User: The target is the basal-body rod modification protein FlgD from Gammaproteobacteria: MAINDVSSSASVLDQYRTPTTTEEKTNELGRNAFLELMVAQLNNQNPLEPTDNQAFVAQLAQFSQVEGLDNLNTTAESMMSQFTSNAALQASSLVGQSVIVEGNTTGLLLSGGVVSGYADVPDSAADMTLSIEDENGVLLEQIPLGNHDAGSMSVRWDGYNLMVDGDIVNLDRSKLNAPQYLTDENGDTILDSNGEPVPAVYAAGEYNFKLNATIGGEAEELDMQMSSRVDSVTMSAGGSVTLNLTGGQRASMDQIKQILDA

The starting nanobody, numbered sequentially like the target, is: QVQLVESGGALVQPGGSLRLSCAASGRTFYDYIMRWYRQAPGKEREWVAYITGLSSLTLYEDSVKGRFTISRDDARNTVYLQMNSLKPEDTAVYYCAAEDVDIIESKTYWGQGTQVTVSS

The predicted pose of the binder on its target:
């Protein structure tokens, strides 16, 4: 088979060698043979026939350009393959981890689970209020949180109790829309098998979280950033990585603002 | 990742009481539903009770209602099962489990189990 193609950069380097290689690369032999013929032609060129020099130089330039592009393409393909493999390995380590996705204000509450979110409080804030909405944007609760110093603020909610910065908030349930305990049709508190009142817990579902505060005398809405757990990762044909989050949401790696400790 | 170690299993007489403990190490305790399961010889493992993380909401299997109480001590990362009015049919290996329900395909982490025997 004739050698007509420029070989990969690794194969080309192997063929520059005085040491014998057992590889028989038709493309590499053709390139070297072309270079040797070119040198022989330059050394033996008849000075009376110079008209072929422009065509020869053009042919040399074209051959060199094709070889350079082929080497760049091969190198780029190798780098892309390594980059894709590294991205996949990094993304696979995220499976089962909680991540904060840029701009995500929606938390998915699973039965018996917890929704987590974070906010950056830029300066000392007063009169903080957390608003919880259902998936249709209907306001369910407005919970006063009081004051908060500048810094990171964490929120966890299980549909009944709220935790802020690791402390359970002492909720005034008389001011909440949800009752403290479930009641039957007669208004009597429903008891569990141990005689304890059954808490009225919001159902599993999607909820939106909004945070408002007074900062420097001005009312501000702070961005809640809700965490999601990575269920799986998907590799596209183009080498990009998609994170599949709990609840069916998807995110790219560049949308991850924070990886939370498992 | 959480590691669970059960303790407190013993031989007790019918009508007696026993308190099982399950110590957790690793990830934050609030992220998990904590459960007790039991497995009698020749039977499949069955759930006994669970307690949710943040609000400590509890549910019990019918045969243990009113006799068993699950509780948690978040400062010590420990879940307890107080077993009263024990019957011979309560004889089993009791397992503590932590279930991460934050993902669609939840993961369950198991302890090694502790033996409870109810006989005279």
């Amino acid at each position: 088979m004739a050698i007509n193609d420029v070989s990969s950069s690794a194969s080309v380097l192997d063929q520059y060698r005085t040491p014998t290689t057992t590889e028989e690369k038709t493309n590499e032999l053709g390139r070297n043979a072309f270079l040797e013929l070119m040198v022989a032609q330059l050394n033996n060129q008849n000075p009376l026939e110079p008209t072929d020099n422009q065509a020869f130089v053009a042919q040399l330039a074209q051959f060199s350009q094709v070889e350079g592009l082929d080497n760049l393409n091969t190198t780029a393909e190798s780098m892309m393959s390594q980059f894709t493999s590294n991205a996949a390995l990094q993304a696979s380590s995220l499976v089962g981890q909680s991540v904060i996705v840029e701009g995500n204000t929606t938390g998915l509450l699973l039965s018996g689970g917890v929704v987590s979110g974070y906010a950056d409080v830029p300066d000392s804030a007063a009169d903080m209020t957390l608003s919880i909405e259902d998936e249709n944007g209907v306001l369910l609760e407005q919970i006063p949180l009081g004051n908060h110093d500048a810094g990171s603020m964490s929120v966890r909610w299980d549909g009944y109790n709220l935790m802020v910065d690791g402390d359970i908030v002492n909720l005034d349930r008389s001011k909440l829309n949800a009752p403290q305990y479930l009641t039957d049709e007669n208004g009597d508190t429903i008891l569990d098998s141990n005689g304890e009142p059954v808490p009225a817990v919001y159902a599993a579902g999607e909820y939106n979280f909004k945070l408002n505060a007074t900062i420097g005398g001005e009312a501000e809405e702070l961005d809640m950033q809700m965490s999601s757990r990575v269920d799986s990762v998907t590799m596209s044909a183009g080498g990009s990585v998609t994170l599949n989050l709990t609840g069916g949401q998807r995110a790219s790696m560049d949308q991850i603002k924070q990886i939370l400790d498992a | 990742q959480v590691q669970l170690v059960e303790s407190g299993g013993a031989l007790v007489q019918p009508g007696g009481s026993l308190r099982l403990s399950c110590a957790a190490s690793g990830r934050t305790f609030y992220d998990y539903i904590m459960r007790w399961y039991r497995q009698a010889p020749g039977k499949e493992r069955e759930w006994v009770a669970y307690i949710t993380g943040l609000s400590s909401l509890t549910l019990y299997e019918d045969s243990v209602k009113g006799r068993f109480t699950i509780s948690r001590d978040d400062a010590r990362n420990t879940v307890y099962l107080q077993m009263n009015s024990l019957k011979p049919e309560d004889t089993a290996v009791y397992y503590c489990a932590a279930e991460d329900v934050d993902i669609i395909e939840s993961k369950t982490y198991w302890g090694q189990g502790t033996q409870v025997t109810v006989s005279s």

Model: All structures and binding effects here are computed rather than measured.

User: Is predicted binding stronger or weaker with Asp31→Gly in the binder's CDR1?

Model: Weaker, so the starting design remains the reference, the best so far and the basis for the next mutant. Binder Asp31 forms a salt bridge with target Arg156. Glycine removes the charge and may loosen the loop, but the mutant has no reliable pose to show which matters.

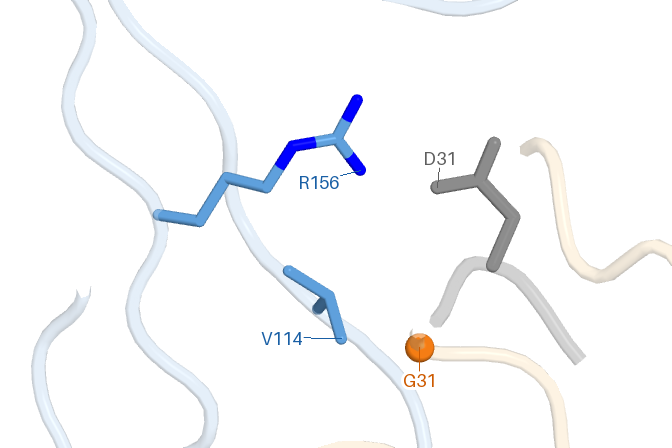
Asp31→Gly overlaid on the earlier pose near target Val114 and Arg156, with the old side chain gray, the new residue orange and the target blue. Throughout, dashed lines are the polar contacts of just the one model drawn; a bond that most other predictions lack is treated as absent in the text.

User: Does Leu57→Val in CDR2 improve the modelled fit?

Model: No, predicted binding worsens, and the reference stays. Binder Leu57 rests against target Pro199 and Val201. Valine is also hydrophobic but shorter, so it may not reach this patch, although the mutant's placement is uncertain.

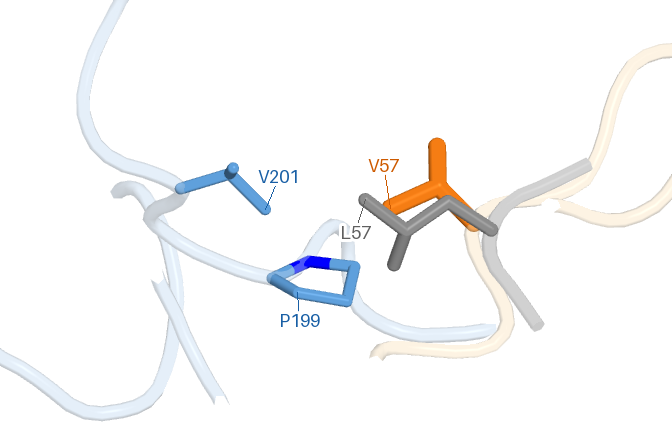
Leu57→Val beside target Pro199 and Val201.

User: What is the verdict on Thr52→Tyr in CDR2?

Model: Detrimental in the prediction, so threonine stays. Binder Thr52 lies against target Gly112, close to the target's backbone. There may be no room for an aromatic ring, and no dependable pose emerges with one.

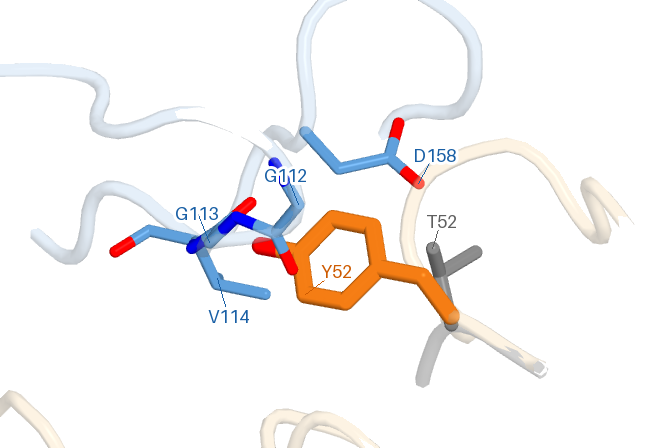
Thr52→Tyr overlaid on the earlier pose near target Gly112, Gly113, Val114 and Asp158.

User: Would Arg27→Glu in CDR1, together with Leu57→Thr, disrupt binding?

Model: Yes, binding is predicted to weaken, and neither edit is kept. Binder Arg27 has no steady partner in the reference, while Leu57 covers target Pro199 and Val201. Threonine, like valine, may be too short there, but the mutant cannot be placed reliably and the charge reversal could also contribute.

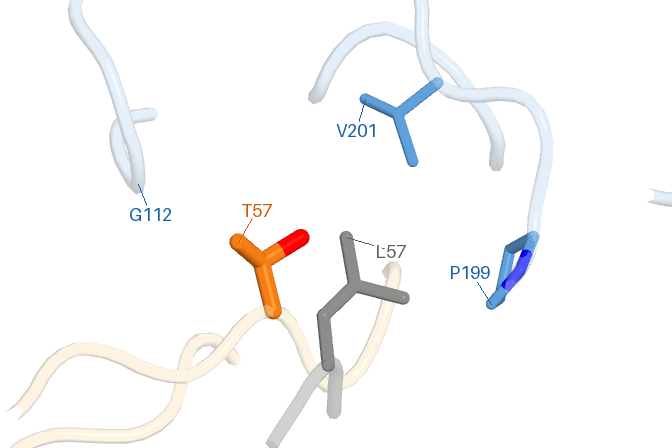
Leu57→Thr near target Gly112, Pro199 and Val201.

User: Stronger or weaker with Leu54→Ile in CDR2 and Asp102→Ser in CDR3?

Model: Predicted stronger, and this mutant becomes the reference. Binder Ile54 keeps leucine's contacts with target Asp158, Asn161, Met163 and Ile168, trading Trp157 for Val114 and Arg156. Where binder Asp102 only grazes the surface, Ser102 hydrogen-bonds to target Arg229 and, through its own backbone, to Thr246. The pose shifts, and binder Leu57 leaves target Val201. Either the repacking or the new bonds could explain the gain.

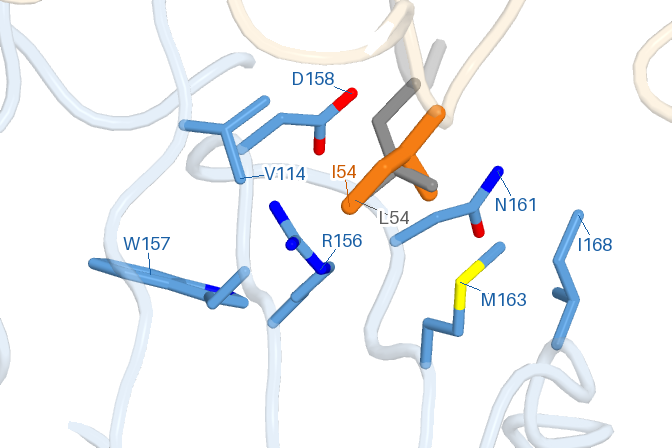
Leu54→Ile among target Val114, Arg156, Trp157, Asp158, Asn161, Met163 and Ile168.

User: Does Ile54→Tyr improve complementarity?

Model: No, predicted binding is far worse, so Ile54 stays. It sits in a pocket lined by target Val114, Met163 and Ile168, among others. A site that takes leucine or isoleucine is probably too tight for tyrosine, though there is no trustworthy pose to confirm that.

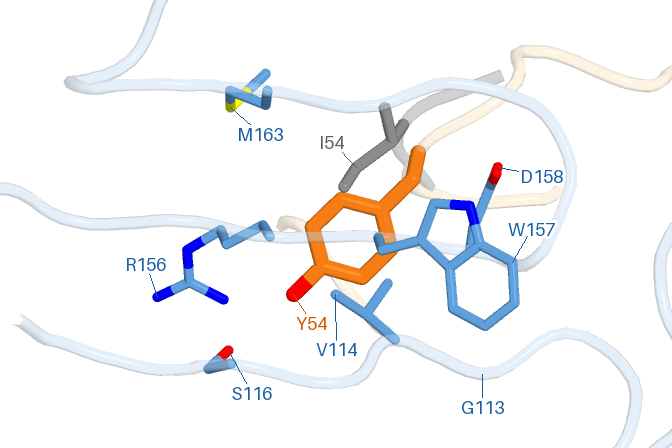
Ile54→Tyr overlaid on the earlier pose near target Val114, Arg156, Trp157, Asp158 and Met163.

User: And the verdict on Glu105→Pro in CDR3?

Model: Highly beneficial by prediction, making this the new reference. Neither residue has a steady target contact. Elsewhere, binder Ile104 gains contact with target Leu110, while the losses include the salt bridge from binder Asp31 to target Arg156. These contacts do not explain so large a gain. Proline restricts the backbone and may hold CDR3 in a favorable shape.

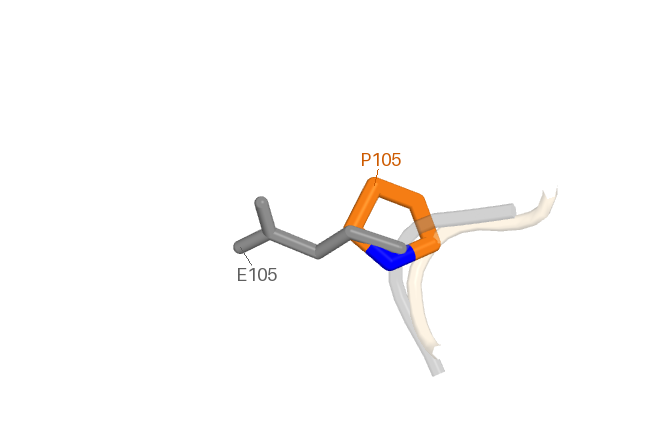
Glu105→Pro, with no target residue near enough to draw.

User: Would Thr58→Asn in CDR2 disrupt binding?

Model: Yes, severely in the prediction, so it is dropped. Binder Thr58 only brushes target Asp192, and asparagine finds no lasting partner. The pose shifts, however: binder Leu59 loses target Asp192 and Asn194, and binder Ile54 loses target Ile168. Threonine's branched side chain may support the backbone shape that positions its neighbors.

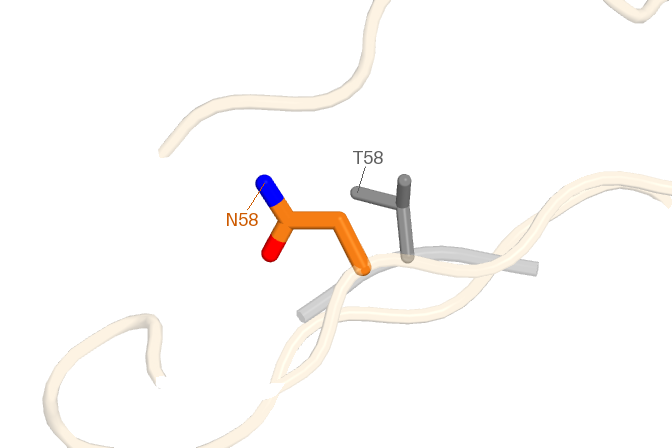
Thr58→Asn, with no target residue within drawing range.

User: Which word fits Tyr30→Glu in CDR1 plus Ile103→Ser in CDR3, stronger or weaker?

Model: Weaker, by a large predicted margin, and the reference holds. There, binder Tyr30 lies against target Arg156 and Met163, and binder Ile103 against target Arg229. The mutant has no convincing pose. Both edits remove packing surface, so either or both could be responsible.

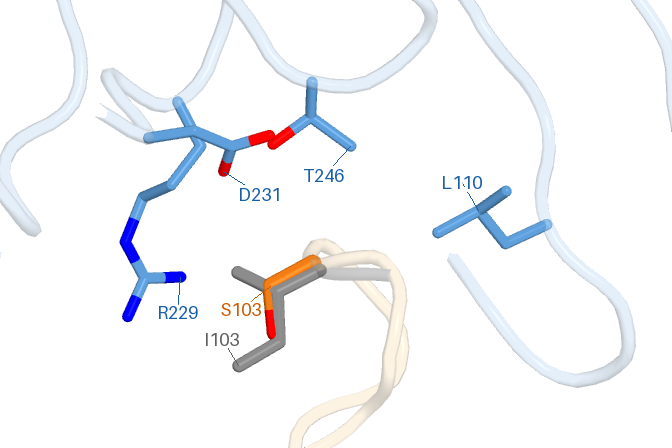
Ile103→Ser overlaid on the earlier pose near target Leu110, Arg229, Asp231 and Thr246.

User: Does Arg27→Tyr, with Ser55→Leu in CDR2, improve the fit?

Model: No, computed binding worsens sharply, and both are discarded. In the current reference, binder Arg27 forms a salt bridge with target Asp261, and binder Ser55 hydrogen-bonds to target Asp158 and Asn161. Tyrosine lacks the charge, and leucine puts nonpolar bulk in a polar spot. Either could hurt, but the mutant's contacts are uncertain.

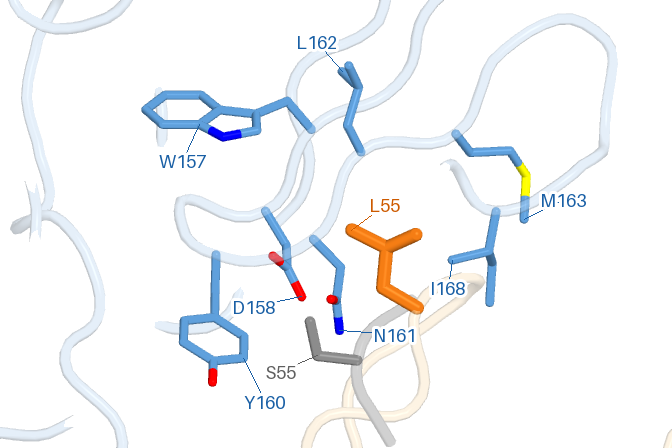
Ser55→Leu near target Asp158, Tyr160 and Asn161.

User: What is the verdict on Ile103→Asp alone?

Model: Strongly detrimental as modelled, so isoleucine stays. Binder Ile103 leans on target Arg229, and an acid might seem a natural partner, yet no reliable pose results. Together with the serine mutant, this suggests that nonpolar contact with the arginine matters more here than pairing with its charge.

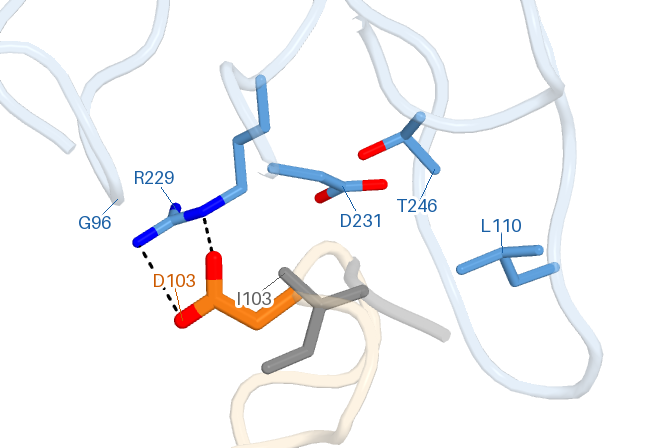
Ile103→Asp near target Leu110, Arg229, Asp231 and Thr246.

User: Would Thr58→Lys, with Ile104→Asn in CDR3, disrupt binding?

Model: Yes, predicted binding falls steeply, leaving the reference unchanged. Binder Ile104 touches target Leu110 and Thr246, whereas Asn104 meets target Arg229 and uses its backbone to hydrogen-bond with Ser98. Binder Lys58 has no stable contact. The pose shifts, and binder Leu59 again loses target Asp192 and Asn194. That echo of Thr58→Asn suggests a cost at position 58, without clearing the other edit.

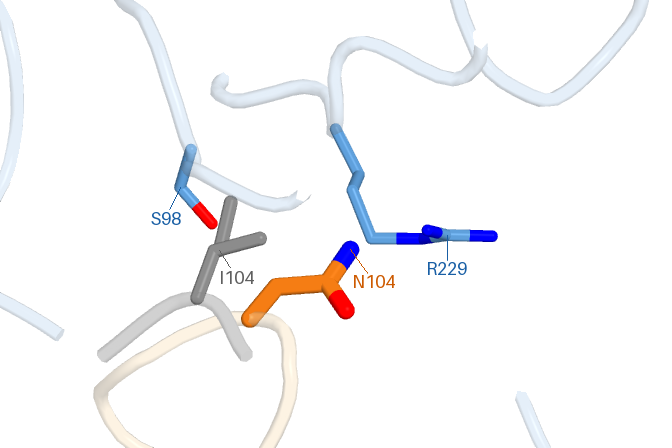
Ile104→Asn near target Ser98 and Arg229, with the old binder overlaid on the new pose.

User: Stronger or weaker with Ser102→Tyr?

Model: Stronger in the prediction, and it becomes the reference. Binder Ser102 hydrogen-bonds to target Arg229. Tyrosine instead nestles against target Leu108, Leu110, Gly113, Val114 and Arg229, hydrogen-bonding to the backbones of Leu108, Leu110 and Val114, while its own backbone bonds to Thr246. A ring tipped with a hydroxyl seems to suit this nonpolar hollow with exposed backbone. As the pose shifts, binder Asp31 pairs with target Arg229, and binder Ser55 loses its bonds to target Asp158 and Asn161.

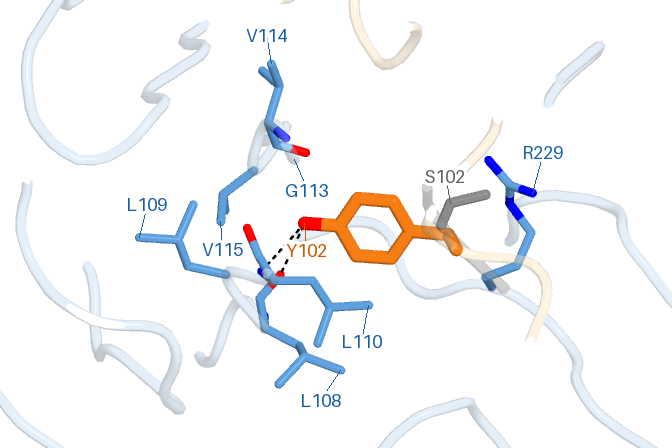
Ser102→Tyr among target Leu108, Leu110, Gly113, Val114 and Arg229, with the old binder overlaid on the new pose.

User: Does Ser106→Arg in CDR3 improve complementarity?

Model: No, predicted binding is about the same, so serine stays. Binder Ser106 skims target Pro50 and Thr51, while arginine hydrogen-bonds to the backbone of target Ser111. In the shifted pose, binder Val101 gains target Leu110 and Gly113, but binder Glu99 loses its contact with target Pro50 and its bonds to Thr51. The gains and losses appear to cancel.

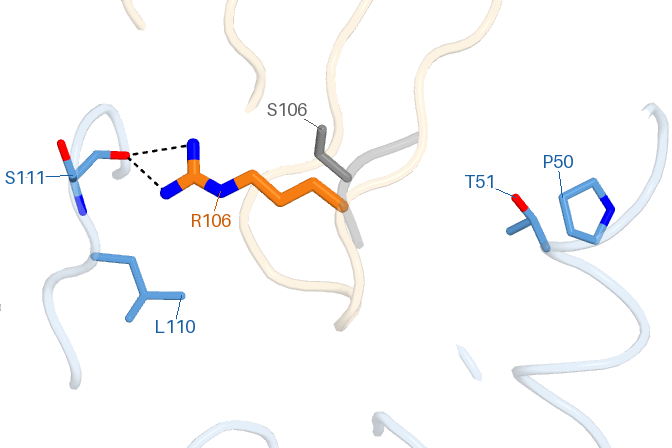
Ser106→Arg near target Pro50, Thr51, Leu110 and Ser111.

User: What is the verdict on Arg27→Ile with Tyr102→Thr?

Model: Very detrimental as computed, and neither carries forward. Binder Arg27 touches target Ala262 and sits near the like-charged Arg229, while isoleucine has no steady contact. The pose shifts, and binder Thr102 only grazes target Val114. Emptying the tyrosine's hollow plausibly outweighs any relief of charge repulsion, though the two effects are not separated.

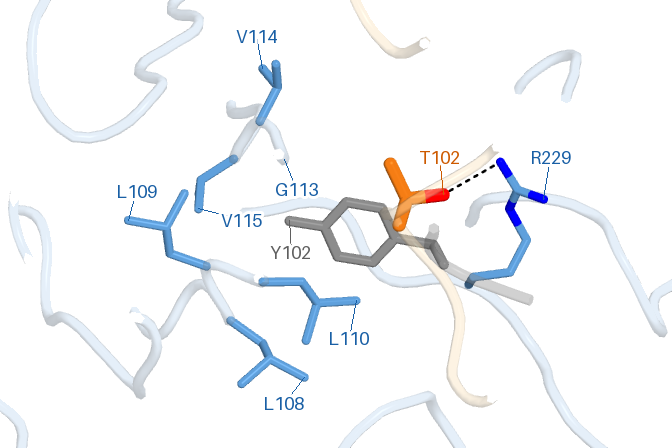
Tyr102→Thr among target Leu108, Leu110, Gly113, Val114 and Arg229.

User: Would Tyr102→Val with Ile104→His disrupt binding?

Model: Yes, modelled binding is far weaker, so the reference stands. The nanobody adopts a different pose. Its Val102 touches target Val114 and Ser116, with none of tyrosine's hydrogen bonds. Binder position 104 leaves target Gln54 and Val57 for Ser98, Leu110 and Arg229. Losing the tyrosine is again a plausible cause, but histidine may share the blame.

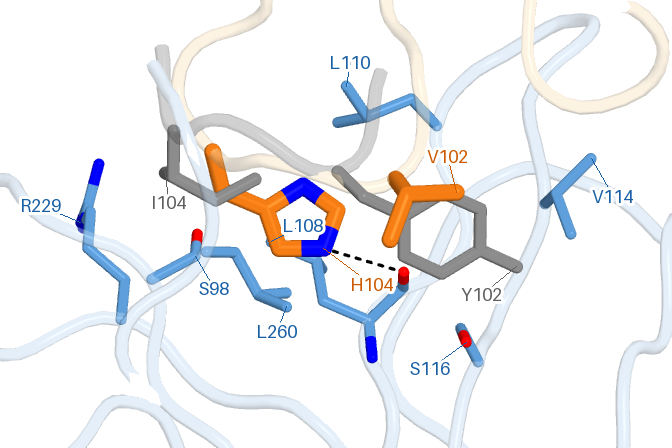
Tyr102→Val and Ile104→His near target Ser98, Leu110, Val114, Ser116 and Arg229, with the old binder overlaid on the new pose.

User: Stronger or weaker with Arg35→Ser in CDR1 and Ile103→Tyr?

Model: Predicted weaker, so neither is kept. Binder Arg35 lightly touches target Leu42 and Thr51, while serine has no steady partner. Binder Ile103 now only brushes target Arg229, and tyrosine lies against target Gly96 instead. Binder Asp31 switches from target Arg229 to Arg156, binder Ser55 regains its bonds to target Asp158, and binder Ile54 loses contact with that residue. These mixed changes point to no single cause.

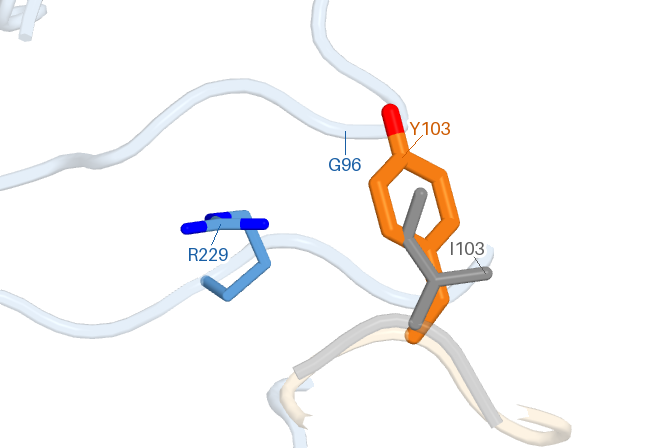
Ile103→Tyr beside target Gly96 and Arg229.

User: Which design is best overall, and what does this target want from a binder?

Model: The best carries Leu54→Ile, Asp102→Tyr and Glu105→Pro. It has a confidently modelled interface and is predicted to bind far better than the start.

Its sequence is: QVQLVESGGALVQPGGSLRLSCAASGRTFYDYIMRWYRQAPGKEREWVAYITGISSLTLYEDSVKGRFTISRDDARNTVYLQMNSLKPEDTAVYYCAAEDVYIIPSKTYWGQGTQVTVSS

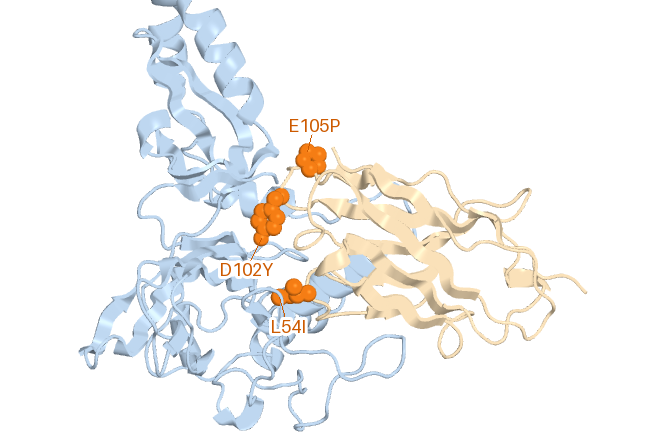
The whole final complex, with the target pale blue, the binder pale orange and side chains that differ from the start as orange spheres.

The predictions favor tyrosine at binder position 102, packing and hydrogen-bonding among target Leu108, Leu110 and Val114, and proline at 105, probably for loop shape. In CDR2 they favor a medium aliphatic side chain at 54 beside target Met163, leucine at 57 against target Pro199, and threonine at 52 and 58, the latter perhaps keeping binder Leu59 on target Asp192 and Asn194. Around target Arg229, the preferred binder has aspartates at 31 and 100 for salt bridges, but nonpolar isoleucine at 103.

Single edits argue against tyrosine at binder positions 52 or 54, glycine at 31, valine at 57, asparagine at 58 and aspartate at 103. With less certainty, paired edits argue against glutamate at 30, leucine at 55, polar replacements for Ile104, and trading Tyr102 for a small branched side chain.